The target is a BrnT family toxin from Jiella.

Target sequence: MTFDWDEGKRRWLIDDRKIDFEDMKALFDGRPRLSYSYPRDGEDRTVSLGEINGRLFAVVWMWRGTTLWMITARRAWKREERHYLDMVERH

Starting nanobody, numbered sequentially along the chain: EVQLVESGGGLVQPGGSLRLSCAASGRTSNIFALGWFRQAPGQEREFVALIIIIGDFADYSDSAKGRFTISRDNAKNTVYLQMNSLKPEDTGVYFCAAWEWGITPKRYWGQGTQVTVSS

Structure prediction before any mutation:
């Protein structure tokens, strides 16, 4: 699986949110994650939610050919981690 | 099992503003995202905006970017769409949508609220 992103967005995320797209690749290494897709201007976007090093992250991405193109990433709030854990335990 | 009720639509002049609201009720604990679609007569329903509950991420169509803002109130299970700088092409029925997470993902729709932008 190939990953890519806009380098300017990556720098912004590092500076503003302390999140590096390089680190977000771990969401796609076979660990548990929840994903759903939504249509946006003729192209589907996907949000994937999962844990990295004990913290919950969400990554928005889309396919560009066979490349997983990361659009943005964000940490979940502490309270939202409970919802994720409850859902994963049910599945 | 999730009910969505929209409000806030109306008639407004070009350049004006409206704020749409959508109240979610029922089994809302499994809602993953809330959002808005719109439909003009004779056209397909198109994406406008959504907000992911976890992480508070918002996304917008190109036509909405810079003019519309989606937000939510966790305490009231309510999502808002602030629409500014409205144009005649924004006219249509605006539908609230909710995405439920689970083994069988499901999307819920409201009944819609009319927005008309006309001079």
């Amino acid at each position: 699986m190939t990953f890519d992103w806009d380098e300017g967005k990556r720098r912004w995320l590092i500076d503003d949110r302390k999140i590096d797209f390089e680190d977000m690749k771990a969401l796609f290494d076979g660990r548990p994650r929840l994903s759903y897709s939504y249509p946006r201007d003729g192209e589907d976007r996907t949000v994937s939610l999962g844990e990295i090093n004990g913290r919950l992250f969400a990554v928005v991405w889309m396919w560009r050919g066979t490349t997983l193109w990361m659009i943005t990433a964000r940490r979940a709030w502490k309270r939202e981690e409970r919802h994720y854990l409850d859902m994963v335990e049910r599945h | 099992e999730v009910q969505l009720v929209e409000s806030g639509g109306g008639l407004v002049q070009p350049g004006g503003s409206l704020r749409l609201s959508c109240a979610a009720s029922g089994r809302t604990s499994n809602i993953f995202a809330l959002g808005w679609f719109r439909q003009a007569p004779g056209q397909e329903r198109e994406f406008v905006a959504l907000i992911i509950i976890i992480g508070d991420f918002a996304d917008y169509s190109d036509s909405a970017k810079g003019r519309f803002t989606i937000s939510r109130d966790n305490a009231k299970n309510t999502v808002y769409l602030q629409m500014n700088s409205l144009k005649p092409e924004d006219t249509g029925v605006y539908f609230c949508a909710a995405w439920e997470w689970g083994i069988t993902p499901k999307r819920y729709w409201g009944q819609g609220t009319q927005v008309t932008v006309s001079s």

All structures and outcomes here are computed rather than measured, with the effect of each mutation inferred from a prediction of the complex.

## Mutant 1: N30E

N30E ranks about level with the starting sequence, which remains the parent. Asn30, in the binder's CDR1, only grazes target Arg90. Glutamate forms a salt bridge with that arginine and rests against target Met87. The charges match well, but a solvent-exposed ion pair often gains little over hydration, which may be why no benefit appears.

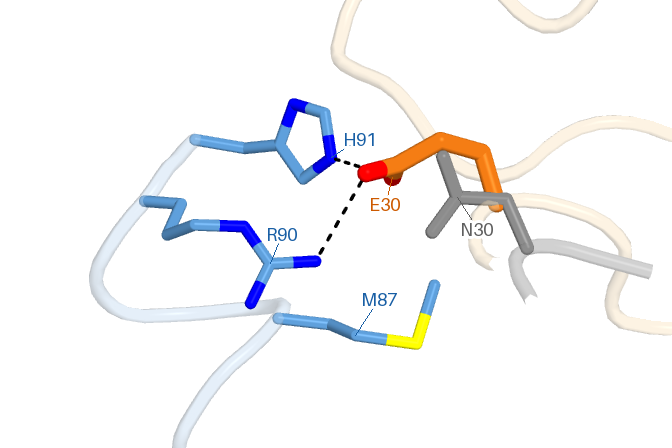
N30E near target Met87, Arg90 and His91, with the old side chain in gray, the new one in orange and target residues in blue. The close-ups each come from a single predicted structure, whose polar contacts are dashed; the description keeps to bonds found in a majority of the models.

## Mutant 2: W101M

W101M is expected to help, and it enters the parent sequence. In CDR3, Trp101 lies against target Leu34 and Met87. Methionine keeps both and also reaches target Tyr36 and Leu49, while binder Asn30 comes to rest on target Met87. A slender, flexible chain probably fits among these hydrophobic side chains more easily than a rigid indole.

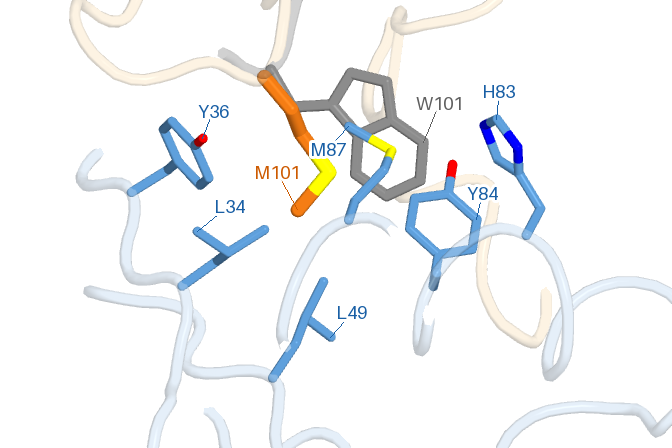
W101M among target Leu34, Tyr36, Leu49, His83 and Met87.

## Mutant 3: D59E

With D59E, the design ranks far worse and the parent sequence stands. Asp59 in CDR2 hydrogen-bonds to target Tyr38 and forms salt bridges with target Arg40 and Arg45. The mutant yields no reliable docking arrangement, so its contacts cannot be read. Since glutamate keeps the charge, the likely fault is its extra methylene, which would displace the carboxylate from this network.

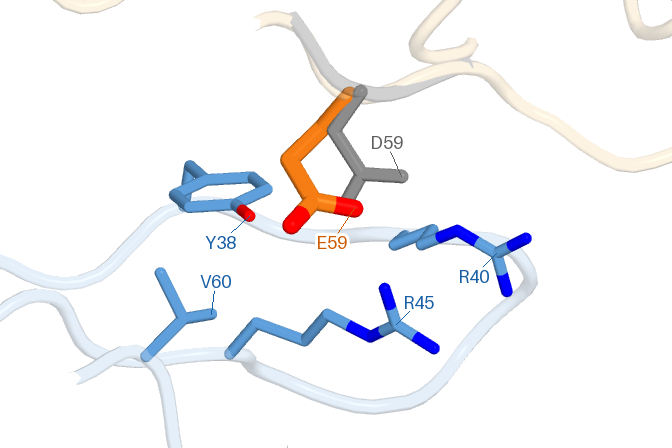
D59E overlaid on the parent complex, beside target Tyr38, Arg40 and Arg45.

## Mutant 4: E100A

E100A ranks better and is carried forward. Both glutamate and alanine at this CDR3 position make only glancing contact with target Tyr36, so the contacts do not explain the gain. Removing an unpaired charge beside the interface, or changing the loop's preferred shape, could contribute.

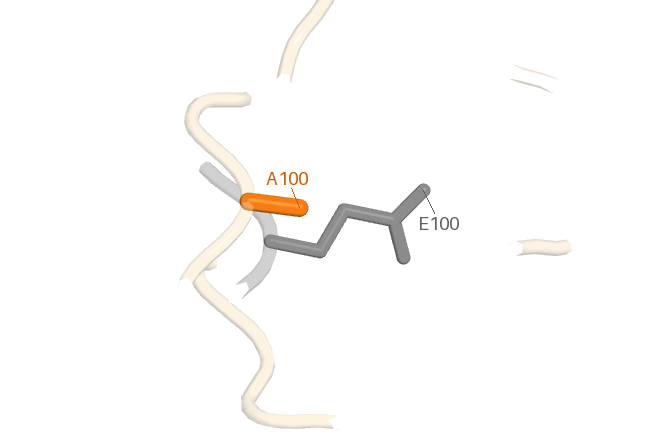
E100A, with no target residue close enough to be drawn.

## Mutant 5: I52R+I54F

I52R+I54F is expected to hurt badly and is discarded. In the parent's CDR2, Ile52 contacts target Val47, and Ile54 sits among target Leu49, Leu56, Ala76 and Glu80. The mutant cannot be placed on the target with confidence. Adding a charge and a bulky ring to this mostly nonpolar patch may disrupt it, though the two effects cannot be separated.

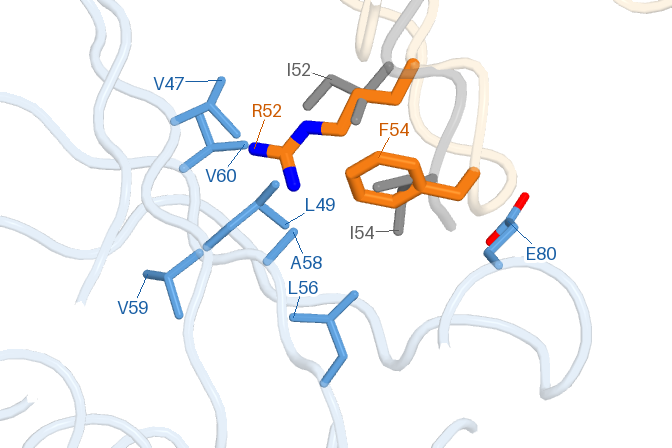
I52R+I54F overlaid on the parent complex, near target Val47, Leu49, Leu56 and Glu80.

## Mutant 6: W99F+I103Y

The CDR3 pair W99F+I103Y ranks better and becomes the new parent sequence. Trp99 contacts target Tyr38, whereas the smaller phenylalanine fits against Tyr36, Tyr38 and Pro39. Position 103 trades isoleucine's contact with target His91 for tyrosine's with Leu34 and Met87. Both rings find hydrophobic partners, and neither can be credited alone.

The binder also settles differently. Its Phe32 leaves target Val47 and picks up the helix residues Glu80 and His83, and its Ala33 meets target Tyr36. Binder Ser29 loses a backbone hydrogen bond to target His83, and framework Phe47 moves off target Pro39.

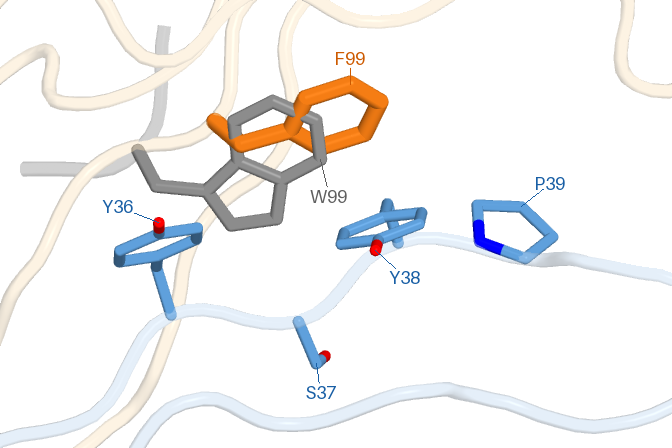
W99F beside target Tyr36, Ser37, Tyr38 and Pro39.

## Mutant 7: F32T+I54L

F32T+I54L ranks worse, so neither mutation is kept. Phe32 in CDR1 spans target Tyr36, Glu80 and His83, but threonine reaches only Tyr36. Leu54 gives up isoleucine's contact with target Trp77, gaining His83 and a backbone hydrogen bond to Arg79. Binder Asp56 also forms a salt bridge with target Arg79. These additions may not make up for losing a ring that links the target's strand and helix, although F32T is not isolated.

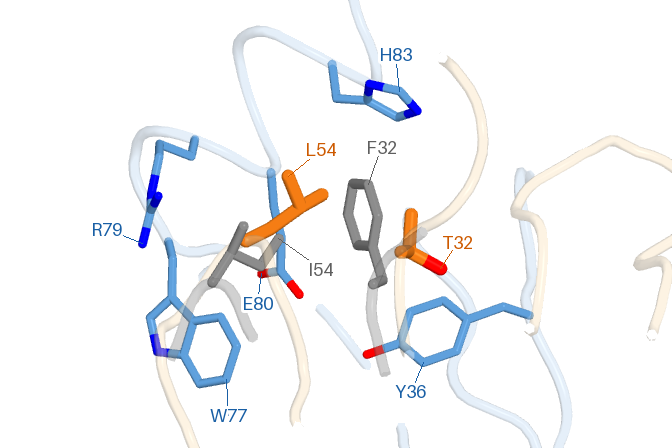
F32T+I54L near target Tyr36, Trp77, Arg79, Glu80 and His83.

## Mutant 8: G55L+G102L

Replacing two glycines, G55L+G102L, is expected to hurt severely, and the parent is retained. Gly55 in CDR2 just brushes target Trp77, while leucine contacts target Ala58, Val60 and Arg74 in a displaced complex. Gly102 in CDR3 makes a backbone-to-backbone hydrogen bond with target Ser35, which Leu102 lacks. Binder Phe32 also loses the target helix. Glycine allows backbone angles and close approaches that leucine does not, so either change could be responsible.

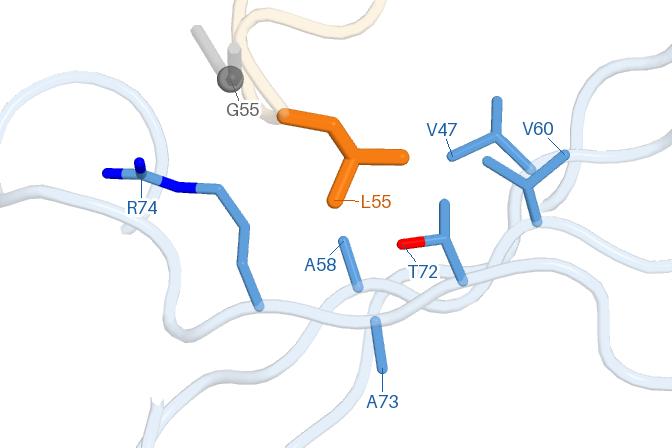
G55L near target Ala58, Val60 and Arg74, with the parent binder overlaid on the mutant complex.

## Mutant 9: I52W+R107D

I52W+R107D ranks worse than the parent sequence and is dropped. Ile52 now lies against target Trp77, and tryptophan keeps that contact while adding Tyr38 and a hydrogen bond to Tyr36. Arg107 in CDR3 hydrogen-bonds to target Ser37, lies along Tyr38 and Pro39, and forms a salt bridge with Asp44. Aspartate holds none of these. An acid near target Asp44 may be unfavorable, or the tryptophan may be too bulky despite its added contacts.

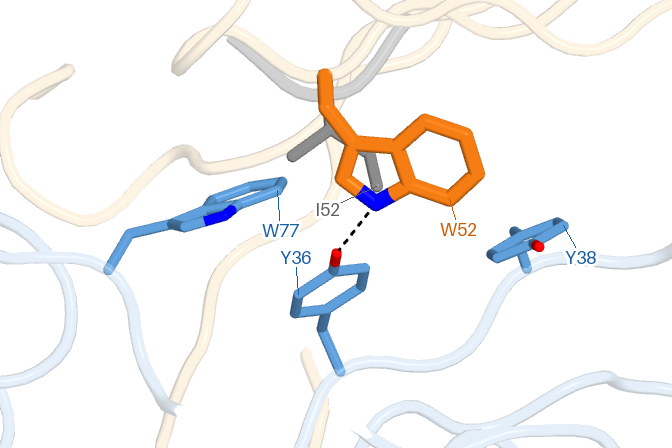
I52W beside target Tyr36, Tyr38 and Trp77.

## Mutant 10: R107T

R107T is expected to make little difference, and the parent keeps its arginine. Threonine only skims target Ser37, giving up the hydrogen bonds and the salt bridge to target Asp44. Meanwhile, binder Phe32 gains target Arg79, binder Phe99 gains target Ser37, and binder Met101 forms a backbone hydrogen bond with target His83. Arg107 thus appears dispensable despite its rich contacts. The same losses and gains occur in mutant 9, whose decline more likely comes from the negative charge or from Trp52.

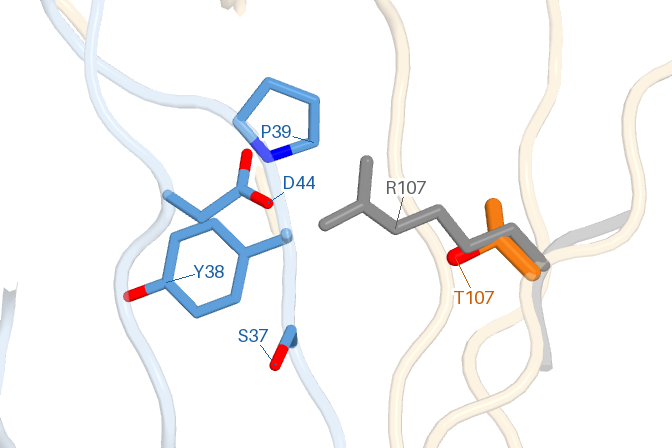
R107T near target Ser37, Tyr38, Pro39 and Asp44.

## Mutant 11: D56Y+Y103M

D56Y+Y103M is expected to hurt and is not adopted. Neither aspartate nor tyrosine at CDR2 position 56 makes lasting contact with the target. Met103 keeps target Leu34 but loses tyrosine's contact with Met87, and binder Asp59 loses its salt bridge to target Arg45. Poorer coverage of the hydrophobic patch is a plausible cause, but an indirect effect of Tyr56 cannot be excluded.

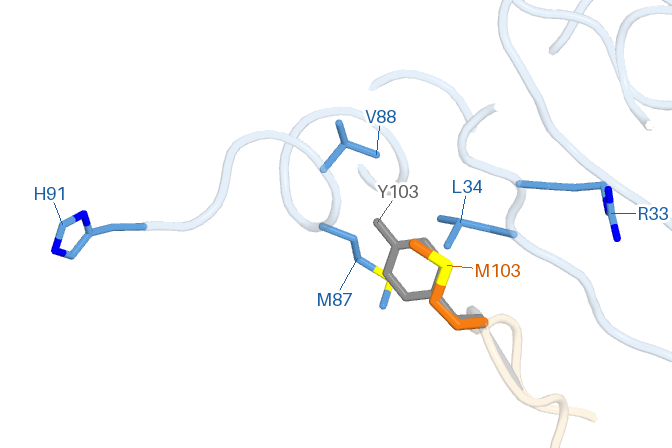
Y103M near target Arg33, Leu34, Met87, Val88 and His91.

## Mutant 12: F99R+R107K

F99R+R107K ranks much worse, leaving the parent unchanged. The binder docks in a different way, with Arg99 retaining only target Tyr36 from phenylalanine's Tyr36, Tyr38 and Pro39 site. Lys107 merely brushes target Tyr36 and makes none of arginine's polar contacts. Because position 107 tolerates threonine, putting a charge into the aromatic site at 99 is the likelier cause.

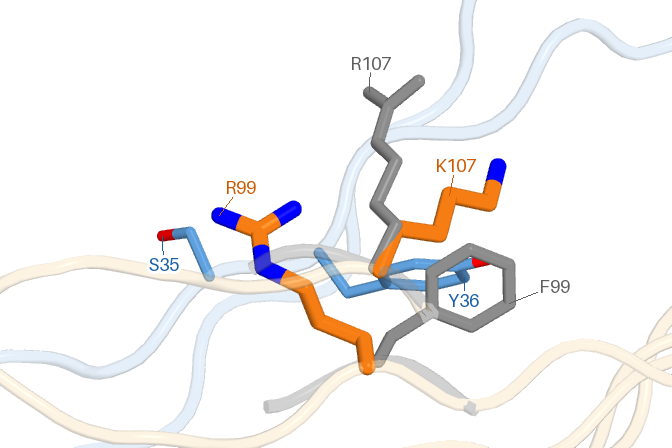
F99R+R107K near target Ser35 and Tyr36, with the parent binder overlaid on the mutant complex.

## Mutant 13: F99L

On its own, F99L ranks far worse and is set aside. Leucine makes only slight contact with target Tyr38 and loses Tyr36 and Pro39. A hydrogen bond gained between binder Asp59 and target Tyr38 does not compensate. Hydrophobicity alone is evidently insufficient here, and the site seems to need the reach and flat face of a ring.

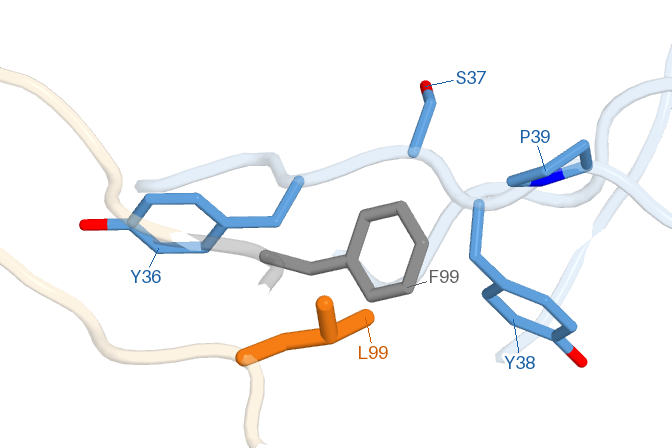
F99L beside target Tyr36, Ser37, Tyr38 and Pro39.

## Mutant 14: I54F+A100L

I54F+A100L ranks about the same as the parent, which stays in place. Phe54 keeps target Arg79 and Glu80 and exchanges Trp77 for His83. Leu100, like alanine, hardly meets target Ser35 and Tyr36. A few contacts lapse, including the salt bridge from binder Asp59 to target Arg45. The tolerance of Phe54 casts suspicion on Arg52 in mutant 5, although that parent sat differently on the target.

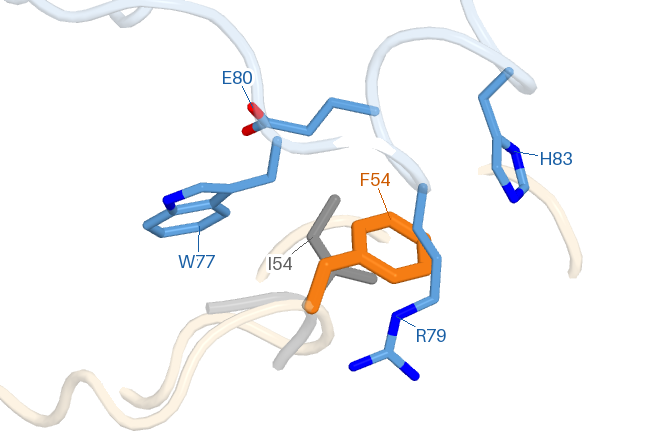
I54F beside target Trp77, Arg79, Glu80 and His83.

## Mutant 15: N30S+I52L

N30S+I52L is expected to help, and both mutations join the parent sequence. Ser30 has less contact with target His83 than asparagine does, and Leu52 rests on target Trp77 just as isoleucine does. The gains lie elsewhere: binder Phe32 and Ile53 reach target Arg79, and binder Met101 makes a backbone hydrogen bond with target His83. The loops may sit more snugly against the helix, but some of these contacts also appear in mutants 9 and 10, so they do not fully explain the result.

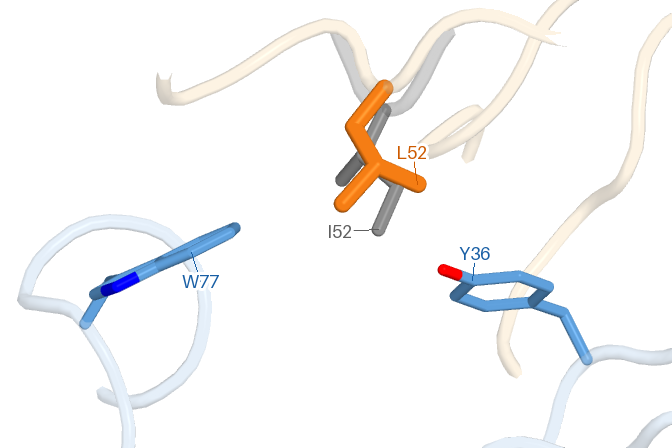
I52L near target Tyr36 and Trp77.

## Mutant 16: S29N+G102M

For S29N+G102M the ranking is far worse, and the parent is kept. In CDR1, Asn29 turns serine's faint contact with target His83 into a backbone hydrogen bond. Met102, however, loses glycine's backbone bond to target Ser35 and finds no stable partner. The binder slides, pulling its Leu52 off target Trp77 and its Phe32 and Ile53 off target Arg79. Together with mutant 8, this suggests that position 102 needs glycine, though it is never changed alone.

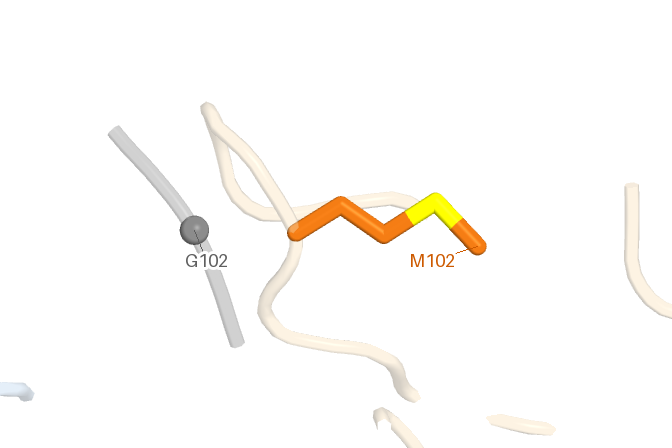
G102M with the parent binder overlaid on the mutant complex, and no target residue close enough to be drawn.

## Mutant 17: P105S+R107E

P105S+R107E is expected to hurt greatly and is not carried forward. Pro105 in CDR3 lies against target Ser35 and Tyr36, while serine keeps only Tyr36. Glu107 loses arginine's contacts with target Ser37, Tyr38, Pro39 and Asp44. Either the loss of proline's rigidity or the charge reversal could account for the drop.

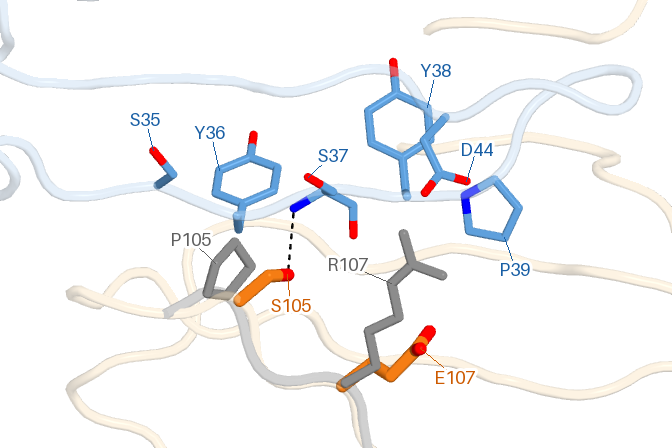
P105S+R107E along target Ser35 to Pro39, with Asp44 nearby.

## Mutant 18: P105S

P105S alone also ranks far worse, so proline stays. Serine again loses target Ser35, and the binder moves: its Phe32 leaves target Arg79, Glu80 and His83, while its Leu52 and Ile54 turn to target Val47 and Leu49. Proline probably braces CDR3 against the strand as well as offering a nonpolar surface. This mutation is enough to explain mutant 17 without invoking Glu107.

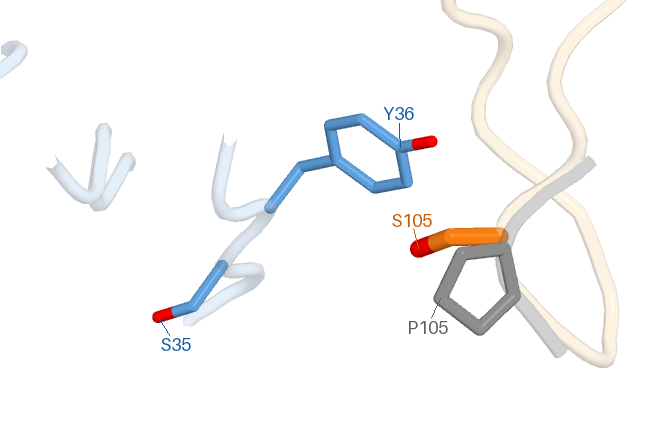
P105S near target Ser35 and Tyr36, with the parent binder overlaid on the mutant complex.

## Resulting design

The best design is mutant 15, carrying N30S+I52L+W99F+E100A+W101M+I103Y. It ranks far better than the starting nanobody, and its interface is predicted with confidence.

Final sequence: EVQLVESGGGLVQPGGSLRLSCAASGRTSSIFALGWFRQAPGQEREFVALILIIGDFADYSDSAKGRFTISRDNAKNTVYLQMNSLKPEDTGVYFCAAFAMGYTPKRYWGQGTQVTVSS

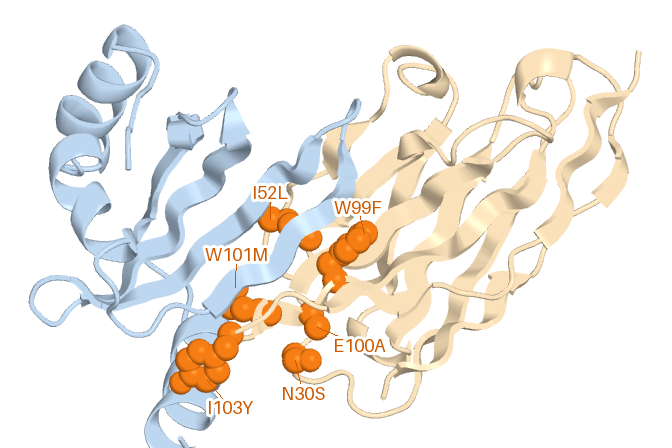
The whole final complex, with the target in pale blue, the binder in pale orange and side chains that differ from the start as orange spheres.

## What the predictions favor

The predictions favor a binder that covers the target's strand from Leu34 to Arg40 while also reaching the neighboring helix. CDR3 carries much of this. Binder position 99 suits an aromatic ring, with phenylalanine fitting target Tyr36, Tyr38 and Pro39. Position 101 prefers flexible methionine to tryptophan against target Leu34, Tyr36 and Leu49, and Tyr103 covers target Leu34 and Met87. Binder Pro105, and probably Gly102, hold the loop against target Ser35. Position 100 does better with alanine than with glutamate.

Outside CDR3, the favored arrangement has binder Phe32 linking target Tyr36 to the helix, and aliphatic side chains at binder positions 52 to 54 against target Trp77 and Arg79. Position 59 calls specifically for aspartate, facing target Arg40 and Arg45. Framework Phe37, Phe47 and Tyr60, all untested, complete the contact with target Tyr38 to Arg40.

The clearest changes to avoid in the binder are lengthening Asp59, removing the ring at 99 and replacing Pro105. Paired mutants also argue against side chains at 102, arginine or tryptophan at 52, and acids at 107. Salt bridges alone are a poor guide, since adding one at position 30 or removing one at 107 leaves the predicted outcome essentially unchanged.